# Nanobody variants against an HTH LytTR-type domain-containing protein

The target is an HTH LytTR-type domain-containing protein from Cytophagales; the sequence shown may be one domain of it.

Target sequence: MNHFSLSQHPGVHIGAHTRVQITEIVYCEGDRNYTHVHFVRRPKLTLSVTMRVLHERLGEQGFLRISRSAVVNLDYIAHYDSRQVILRNGLALPIARRRRKQVQSALESIF

Starting nanobody, the first reference: QVQLQESGGGLVQPGGSLRLSCAASGFTSSVLLYRWYRQAPGEEREFVAFIVSDTGVTNYADSVKGRFTISRDNGKNTLYLQMNSLKPEDTAVYFCVARFPGLRFSWGQGTQVTVSS

Backbone model:
């Protein structure tokens, strides 16, 4: 991918006059009416949009909702089991019980 | 893409050790992480270990923690799996895997490890 620099793409508008490259985002964390966007190399950004709206803006491919409070960039999932995903930075995020079949099916297609 | 070639497999007695190598060539700078998987005959693939390319963070399956160590050399694009205290249940073909942005993967051909008296 780096042979086509991602800096040539305009990025995705996520709110608050902010455009980012998809590759900068690790995961999004829901907090009632706010969503926290966690990045690889910059401070987290808090947006006044719902997780659903943000997931739609990011695109259906590449990001997976694993719980009410988490949407994860699939490129940053290093491992998973029936109860959690483990990100490349070592962070473990739980998979909601009611989403386990759906999440497992999606992850099996890429692992 | 990246080309991966495993080596170092063989026959070993229970309690013995082996060191597997996986030589990587091609666009290795784009690799997000490297993995070892294994597959015994008639069984599904089993995760063994991963190492993150840029940070060196590692993780292991519970079945191998404390016995196996994943590592990389500092300049040769070579991935290692040091396997100590080997057991018959570790018998499998071992694969290294490179994962890239966009959910893309490259797999090696595999190297056979057999643990038997």
């Amino acid at each position: 991918m780096n042979h086509f620099s991602l800096s040539q793409h305009p990025g995705v508008h996520i709110g608050a006059h902010t455009r980012v490259q998809i590759t900068e985002i690790v995961y999004c964390e829901g907090d009632r009416n706010y969503t926290h966007v966690h990045f690889v190399r910059r401070p987290k950004l808090t947006l006044s949009v719902t997780m659903r709206v943000l997931h739609e803006r990011l695109g259906e491919q590449g990001f997976l909702r694993i719980s009410r409070s988490a949407v994860v960039n699939l490129d940053y999932i290093a491992h998973y089991d029936s109860r959690q995903v483990i990100l490349r930075n070592g962070l473990a995020l739980p998979i909601a019980r009611r989403r386990r079949k759906q999440v497992q099916s999606a992850l099996e297609s890429i692992f | 893409q990246v080309q991966l070639q495993e080596s170092g497999g063989g026959l070993v007695q229970p309690g013995g050790s082996l060191r597997l190598s996986c030589a990587a060539s091609g666009f290795t700078s784009s690799v997000l992480l490297y993995r070892w998987y294994r597959q015994a005959p008639g069984e599904e693939r089993e995760f063994v270990a991963f190492i993150v390319s840029d940070t060196g963070v590692t993780n292991y399956a519970d079945s191998v923690k404390g016995r196996f160590t994943i590592s990389r050399d500092n300049g040769k694009n070579t991935l290692y799996l040091q396997m100590n205290s080997l057991k018959p249940e570790d018998t499998a073909v071992y694969f290294c895997v490179a994962r890239f942005p966009g959910l893309r993967f490259s797999w090696g051909q595999g190297t056979q490890v057999t643990v038997s008296s």

Every structure and every outcome below is computed: each verdict gives a model's view of the interface, not a laboratory measurement.

## R99V

Arg99 sits in CDR3 of the binder. In the reference, its side chain hydrogen-bonds to the backbone of the target's Leu74, Asp75 and Ile77 and packs against Asp75. It also lies close to the target's Arg88, which carries the same positive charge. The mutation puts a short, nonpolar valine there.

This variant is predicted to bind worse, so the reference is unchanged. The model does not settle on a reliable placement for the binder, so no new contacts can be read for Val99. A likely cost is the loss of the side-chain hydrogen bonds, which valine cannot make.

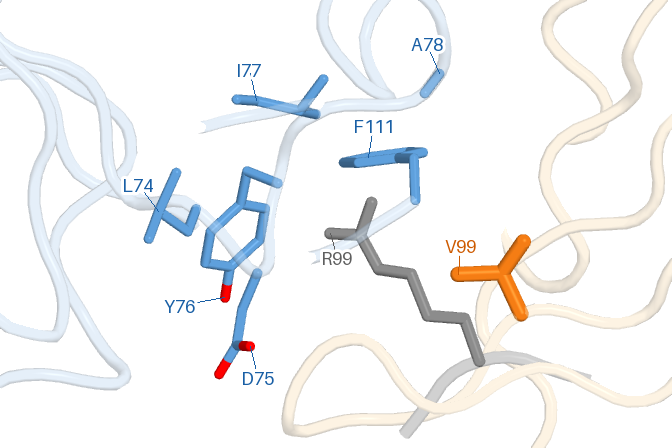
Close-up of R99V, with the old side chain in gray, the new one in orange and the target's Leu74, Asp75, Tyr76, Ile77, Ala78 and Phe111 in blue. Throughout, dashed lines are the polar contacts of just the one model drawn; some don't hold up in repeat predictions, and the text doesn't count them.

## G102R

Gly102, also in CDR3, has no side chain to offer. Its backbone hydrogen-bonds to the target's Asp75, as does the backbone of its neighbor Leu103. The mutation adds a long, positively charged side chain.

The prediction barely moves: this variant is expected to bind about as well as the reference, which stays in place. The backbone of Arg102 keeps the hydrogen bond to Asp75, while the one from Leu103 is lost. The surviving bond does not depend on the side chain, which may be why the change is tolerated.

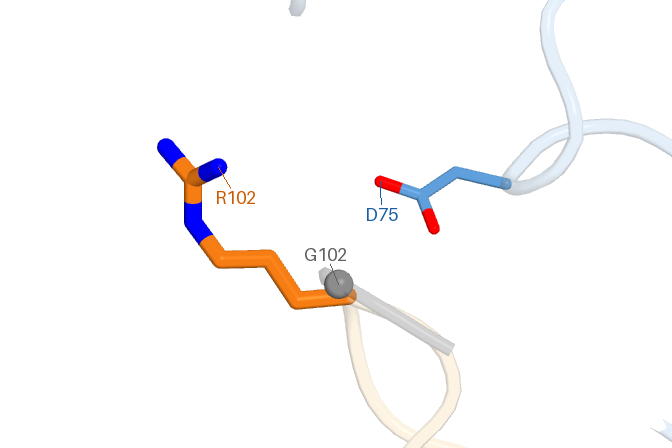
Close-up of G102R, showing the target's Asp75.

## S30D

Ser30 is in CDR1 of the binder and has no steady contact with the target. The mutation replaces a small, neutral polar side chain with a negatively charged one.

No real difference is predicted in binding, and the reference is kept. Asp30 also makes no steady contact. Elsewhere, the binder's Phe50 now packs against the target's Ile86, and the binder's Arg99 is no longer listed close to the target's Arg88. Because residue 30 does not take part directly in the interface, its charge probably matters little.

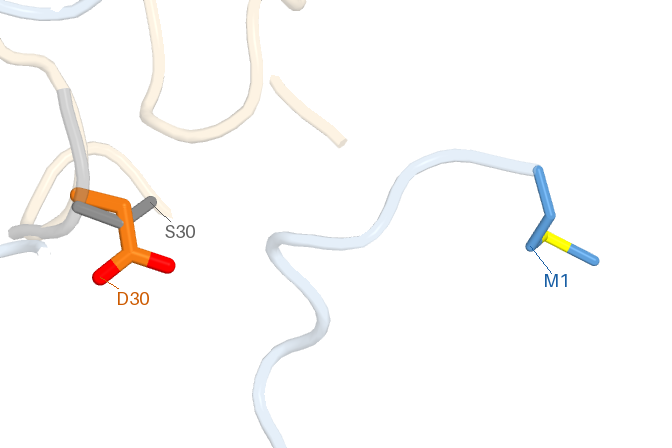
Close-up of S30D, showing the target's Met1.

## T55D

Thr55, in CDR2, only grazes the target's Arg88. The mutation introduces a negative charge near that positively charged residue.

This variant is predicted to bind more weakly, and the reference does not change. No dependable placement emerges for it, so there is no contact to show whether Asp55 reaches Arg88. Opposite charges would ordinarily attract, so simple charge matching does not account for the result, and the contacts offer no other explanation.

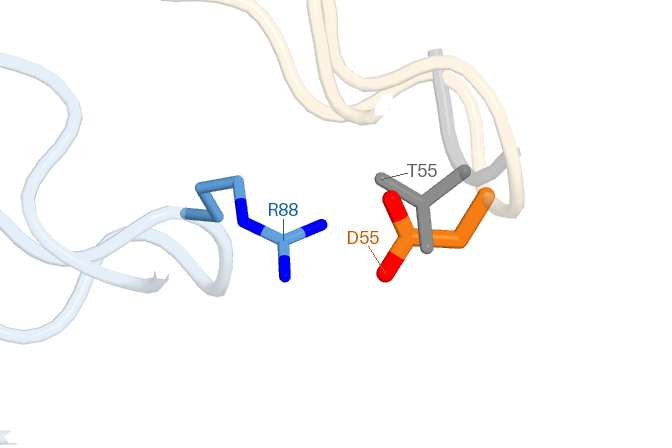
Close-up of T55D, showing the target's Arg88.

## G102I

This mutation returns to Gly102, whose backbone hydrogen-bonds to the target's Asp75. The new side chain is isoleucine, which is bulky and nonpolar.

It is predicted to bind worse than the reference, which therefore stands. The binder's placement is unreliable, and the hydrogen bond to Asp75 cannot be confirmed. Size alone is a poor explanation, since the larger arginine is tolerated here. The contacts do not show why isoleucine fares differently.

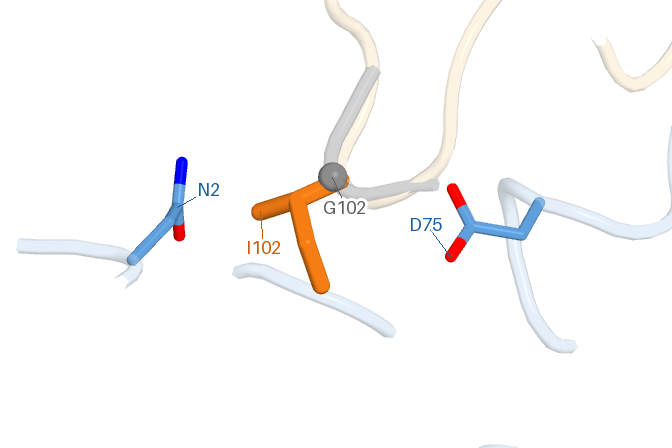
Close-up of G102I, showing the target's Asn2 and Asp75.

## R35F

Arg35 lies in CDR1. Its side chain hydrogen-bonds to the backbone of the target's Ala78, on a strand, and packs against Phe111, the last residue of the target chain. The mutation exchanges a charged side chain for an aromatic, nonpolar one.

This variant is predicted to bind far more tightly, and it becomes the new reference. Phe35 packs against Ala78, and the binder's Phe50 gains contact with the target's Ile86. Some contacts disappear: those of the binder's Leu32 and Arg99 with Asp75, and that of the binder's Phe105 with Ile110. A plausible reason for the gain is that an uncharged aromatic side chain suits the nonpolar surroundings of Ala78 and Phe111 better than arginine does.

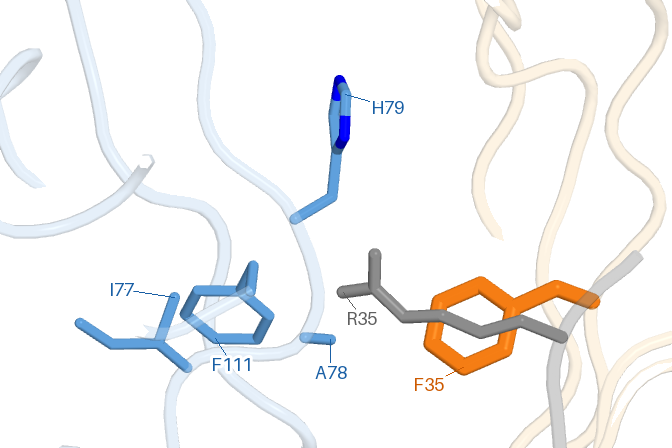
Close-up of R35F, showing the target's Ile77, Ala78, His79 and Phe111.

## V52W

Val52, in CDR2, packs against the target's Arg88. The mutation replaces this compact side chain with tryptophan, the largest of the aromatic residues.

Binding is predicted to be worse, and the reference carrying Phe35 remains. Yet Trp52 touches more of the target than valine did, packing against Tyr76, Ala78, Leu87 and Arg88. The binder's Asp54 also gains a salt bridge with Arg88, its Val57 packs against Asn89, and its Leu32 packs against Asp75. In exchange, Leu32 and Leu33 of the binder lose their contacts with Arg88, and the whole binder shifts on the target. The bulk of tryptophan may force that shift, at a cost the added contacts do not repay.

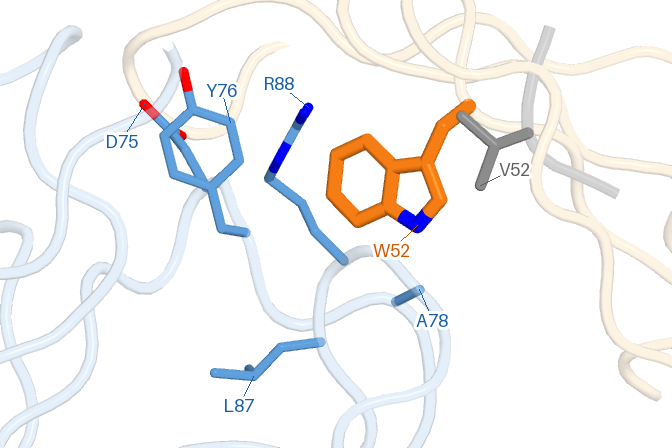
Close-up of V52W, showing the target's Asp75, Tyr76, Ala78, Leu87 and Arg88.

## F50N

Phe50, in CDR2, packs in the reference against the target's Ala78, His79 and Ile86. The mutation swaps this large aromatic side chain for asparagine, which is smaller and polar.

The variant is predicted to bind better, and it is carried forward as the reference, now with Phe35 and Asn50. The side chain of Asn50 hydrogen-bonds to the backbone of Ala78. Around it, the binder's Thr55 gains a side-chain hydrogen bond to the backbone of Arg88, Asn59 packs against His79, and Leu32 packs against Asp75. The likely benefit is that a polar side chain can pair with the target's exposed backbone, which phenylalanine cannot do.

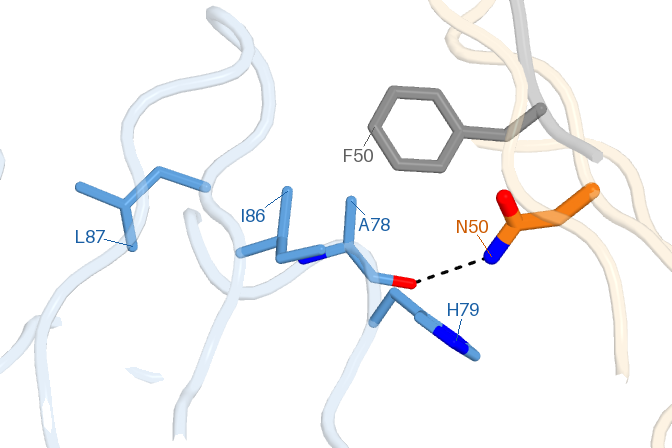
Close-up of F50N, showing the target's Ala78, His79, Ile86 and Leu87.

## N59M

Asn59, at the end of CDR2, packs against the target's His79. The mutation substitutes methionine, which is longer and nonpolar.

This one is predicted to bind more weakly than the reference, which is retained. Met59 reaches further, packing against Ala78, His79 and Ile86, and the binder's Arg99 gains a hydrogen bond to the backbone of Leu74 and packing against Asp75. However, the binder's Thr55 loses its hydrogen bond to the backbone of Arg88. That loss may contribute to the result, though the contacts as a whole do not settle the matter.

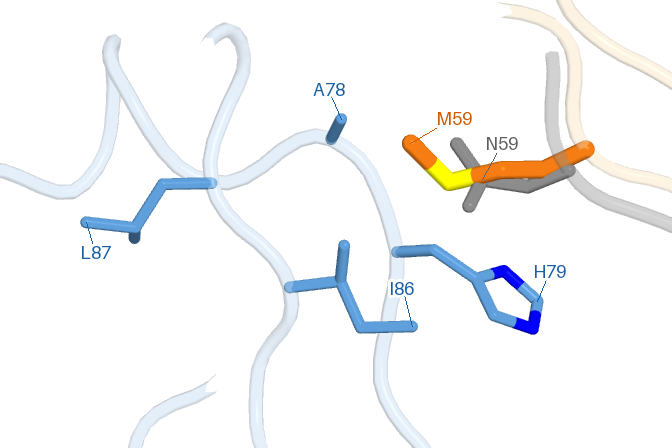
Close-up of N59M, showing the target's Ala78, His79, Ile86 and Leu87.

## N50V

Asn50 in the reference holds the backbone of the target's Ala78 through a side-chain hydrogen bond. The mutation puts valine in its place, similar in size but nonpolar.

The variant is predicted to bind far worse, so Asn50 stays in the reference. Val50 only brushes Ala78 and His79. The binder's Thr55 loses its hydrogen bond to the backbone of Arg88, Asn59 no longer packs against His79, and Arg99 is no longer listed near Arg88. With size nearly matched, the missing hydrogen-bonding ability of valine is the most likely reason.

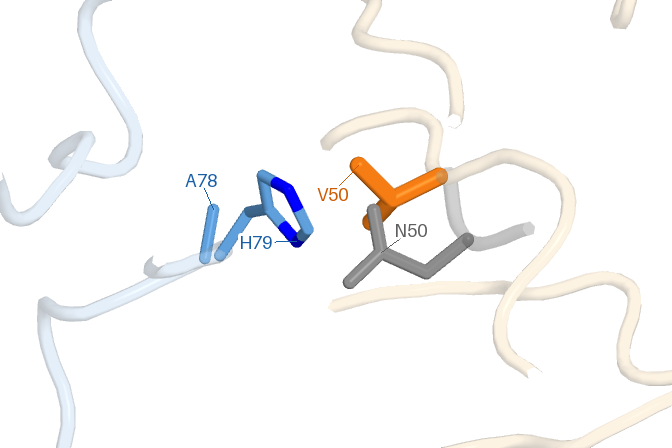
Close-up of N50V, showing the target's Ala78 and His79.

## R99F

In the current reference, the side chain of the binder's Arg99 hydrogen-bonds to the backbone of the target's Asp75 and Ile77 and packs against Phe111, while its charge still lies close to that of Arg88. The mutation introduces phenylalanine, which is aromatic and nonpolar.

A far weaker binder is predicted, and the reference is unchanged. No trustworthy placement is found, so no contacts can be assigned to Phe99. Phenylalanine could in principle pack near Phe111, but it cannot replace the hydrogen bonds of the arginine side chain, a probable cost.

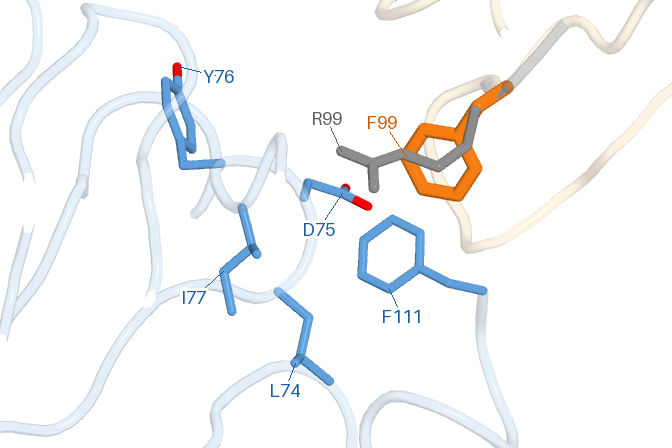
Close-up of R99F laid onto the earlier design's pose, showing the target's Leu74, Asp75, Tyr76, Ile77 and Phe111.

## L33R

Leu33, in CDR1, packs against the target's Ala78 and Arg88. The mutation replaces a nonpolar side chain with a long, positively charged one.

Predicted binding drops sharply, to far worse than the reference, which is kept. The model gives no firm placement for this variant. A second positive charge facing Arg88 would be expected to repel it, and arginine is also a poor match for the small, nonpolar Ala78.

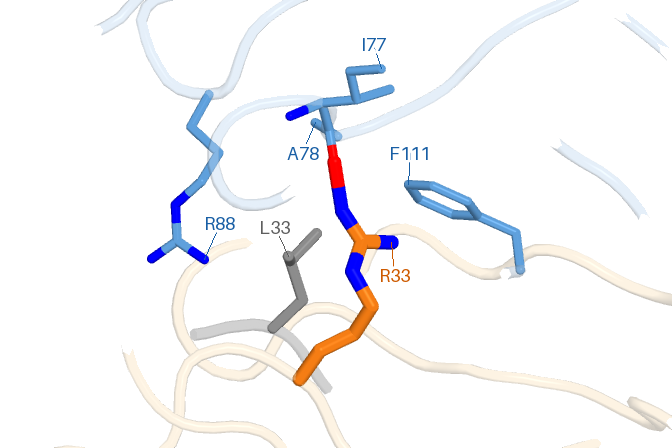
Close-up of L33R, showing the target's Ile77, Ala78, Arg88 and Phe111.

## L33F

The same Leu33, with its packing against Ala78 and Arg88, is here changed to phenylalanine. The side chain stays nonpolar but becomes larger and aromatic.

The variant is predicted to bind about equally well, and the reference remains as it was. Phe33 packs against Tyr76, Ile77, Ala78 and Arg88. The binder's Asp54 gains salt bridges with the target's Arg41 and Arg88, and its Leu32 moves its packing from Arg88 to Tyr76. The binder's Thr55 loses its hydrogen bond to the backbone of Arg88, and Arg99 is no longer listed near that residue. Keeping a nonpolar side chain probably preserves what matters here, with gains and losses roughly in balance.

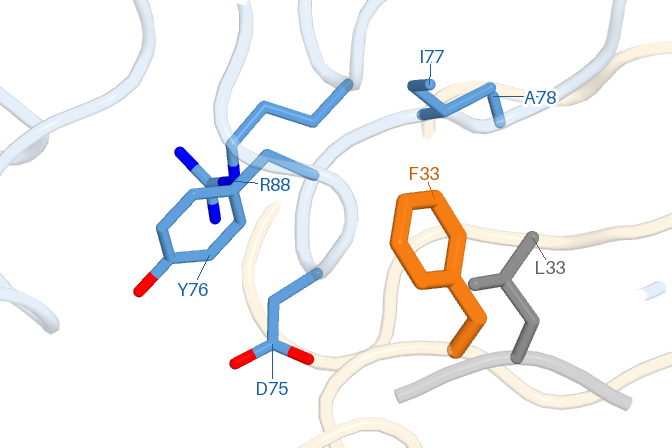
Close-up of L33F, showing the target's Asp75, Tyr76, Ile77, Ala78 and Arg88.

## R99M

Here the binder's Arg99, with its hydrogen bonds to the backbone of Asp75 and Ile77 and its packing against Phe111, becomes methionine. The new side chain is long and flexible but uncharged and nonpolar.

It is predicted to bind far more weakly than the reference, which holds. Again the binder has no dependable placement. Length without polarity does not appear to be enough at this position.

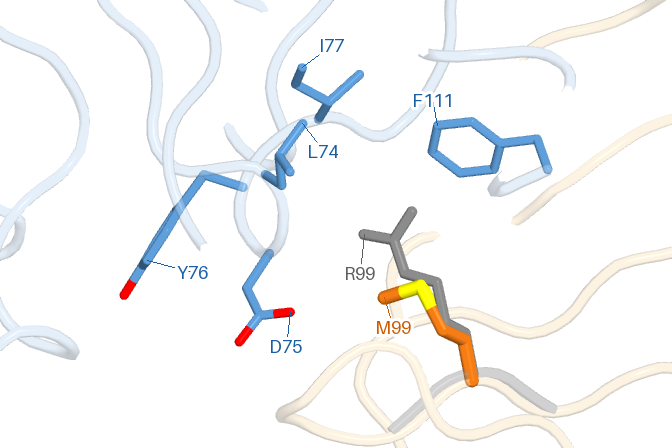
Close-up of R99M laid onto the earlier design's pose, showing the target's Leu74, Asp75, Tyr76, Ile77 and Phe111.

## R99L

Leucine now takes the place of Arg99, removing the same hydrogen bonds to the backbone of Asp75 and Ile77. It is nonpolar, branched and shorter than arginine.

The outcome is a variant predicted to bind far worse, and the reference is not replaced. Its placement is too uncertain to assign contacts. The result is consistent with a nonpolar side chain being unsuited to this spot, whatever its shape.

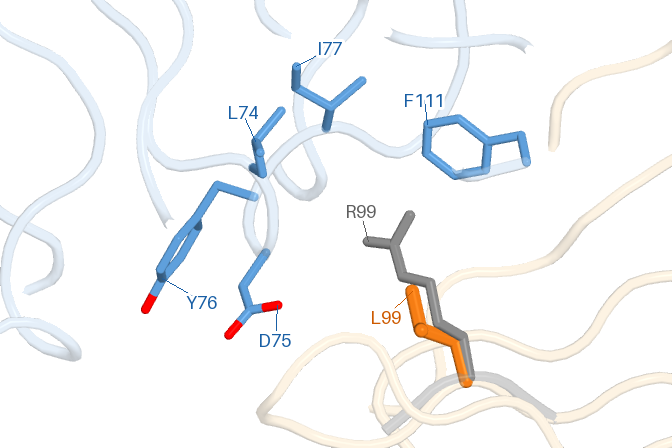
Close-up of R99L laid onto the earlier design's pose, showing the target's Leu74, Asp75, Tyr76, Ile77 and Phe111.

## R99D

This mutation reverses the charge at position 99, replacing the arginine that bonds to the backbone of Asp75 and Ile77 with aspartate. The new residue is polar but short and negative.

Far weaker binding is predicted, and the reference persists. No reliable placement is available. A negative charge near the target's own Asp75 is a likely source of repulsion, and any attraction to Arg88 evidently does not make up for it in the prediction.

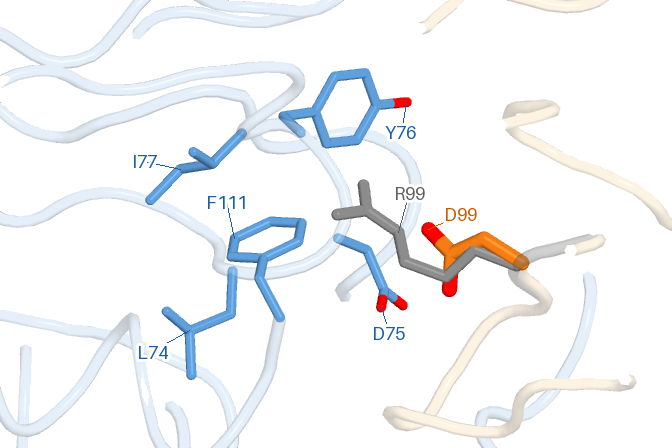
Close-up of R99D laid onto the earlier design's pose, showing the target's Leu74, Asp75, Tyr76, Ile77 and Phe111.

## R104H

Arg104 is in CDR3 of the binder but has no steady contact with the target. The mutation replaces it with histidine, a smaller, aromatic side chain.

Predicted binding is essentially level with the reference, which is kept. His104 makes no steady contact either, and no other contact changes. A side chain that does not engage the target probably has little influence here.

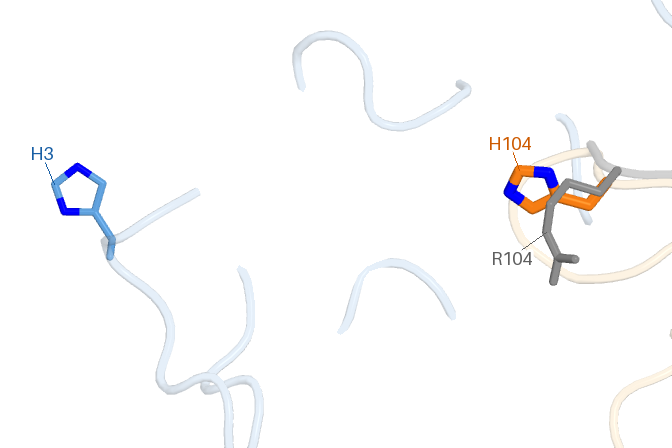
Close-up of R104H, showing the target's His3.

## R104E

At the same position, Arg104 is changed to glutamate, turning a positive charge into a negative one. As before, the original side chain has no steady target contact.

The variant is predicted to bind about the same, and the reference carries on. Glu104 also finds no lasting partner, although the binder's Val57 gains packing against the target's Gly90. Even a reversed charge seems to matter little at a position outside the direct interface.

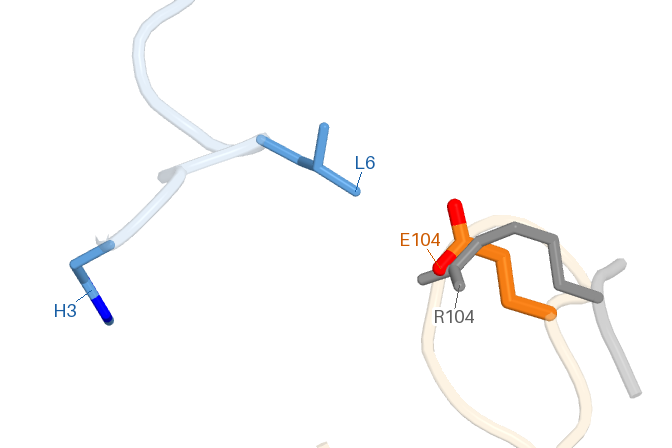
Close-up of R104E, showing the target's His3 and Leu6.

## R99Q

Arg99 of the reference hydrogen-bonds to the backbone of Asp75 and Ile77, packs against Phe111 and lies near the like-charged Arg88. The mutation to glutamine keeps a fairly long, polar side chain but removes the charge.

This variant is predicted to bind better, and it becomes the reference. Gln99 makes only light contact with Leu74, Asp75 and Phe111, with no steady hydrogen bond. The binder's Tyr37 gains packing against Phe111, while Thr55 loses its hydrogen bond to the backbone of Arg88. Relief from the positive charge facing Arg88, without giving up polarity, is a reasonable explanation, though the sparse contacts of Gln99 leave it uncertain.

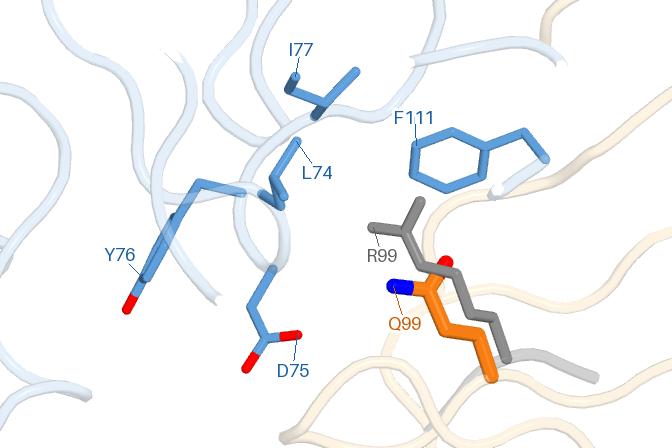
Close-up of R99Q, showing the target's Leu74, Asp75, Tyr76, Ile77 and Phe111.

## The best design

The last reference is the best design overall. It combines R35F, F50N and R99Q, and is predicted to bind far more tightly than the starting nanobody.

Final nanobody: QVQLQESGGGLVQPGGSLRLSCAASGFTSSVLLYFWYRQAPGEEREFVANIVSDTGVTNYADSVKGRFTISRDNGKNTLYLQMNSLKPEDTAVYFCVAQFPGLRFSWGQGTQVTVSS

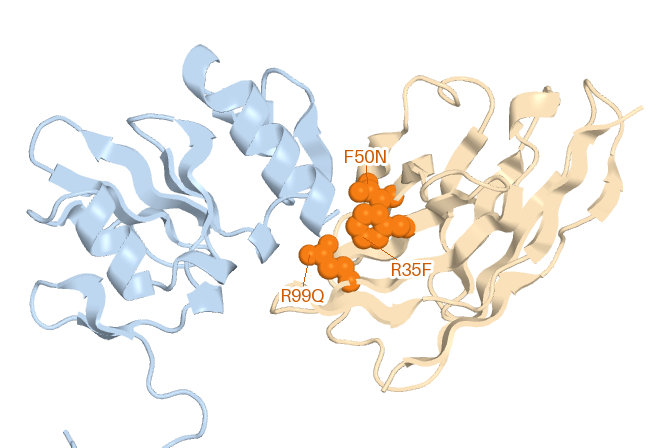
The whole final complex, with the target in pale blue, the binder in pale orange and the side chains that differ from the start as orange spheres.

## What this target wants from a binder

The predictions favor a largely nonpolar contact surface with a few well-placed polar groups. At position 35, they favor aromatic phenylalanine over charged arginine. In the final model it packs against the target's Phe111, which also receives packing and a side-chain hydrogen bond from the binder's Tyr37. Position 33 should stay nonpolar: leucine and phenylalanine fare alike, while arginine, facing the target's Arg88, does much worse.

Position 50 calls for a side chain that can hydrogen-bond to the backbone of Ala78. Asparagine is favored over both phenylalanine and valine. Position 99 favors a polar, uncharged side chain. Glutamine does better than arginine, whereas phenylalanine, methionine, leucine and aspartate all do far worse than arginine; valine also loses to arginine in the starting design. Since Gln99 itself touches the target only lightly, the reason remains tentative.

In the rest of CDR2, more reach is no advantage. Compact Val52 is favored over tryptophan, and Asn59 over methionine, even though both replacements touch more of the target. Thr55 is favored over aspartate, for reasons the contacts do not reveal.

In CDR3, the backbones of Gly102 and Leu103 hold Asp75. Position 102 accepts arginine but not isoleucine, so it is best changed with caution. Leu103 and Phe105 pack against the target's Ile110, with Leu103 also meeting Leu74 and Phe105 meeting Phe111. These two were never varied, so keeping them nonpolar is a suggestion drawn from contacts alone. Positions 30 and 104 appear permissive and offer little leverage over predicted binding.

The main things to avoid are added positive charge facing Arg88, negative charge at position 99 near Asp75, and nonpolar replacements where a polar side chain serves the target's backbone. A longer list of contacts is not, by itself, a sign of a better binder.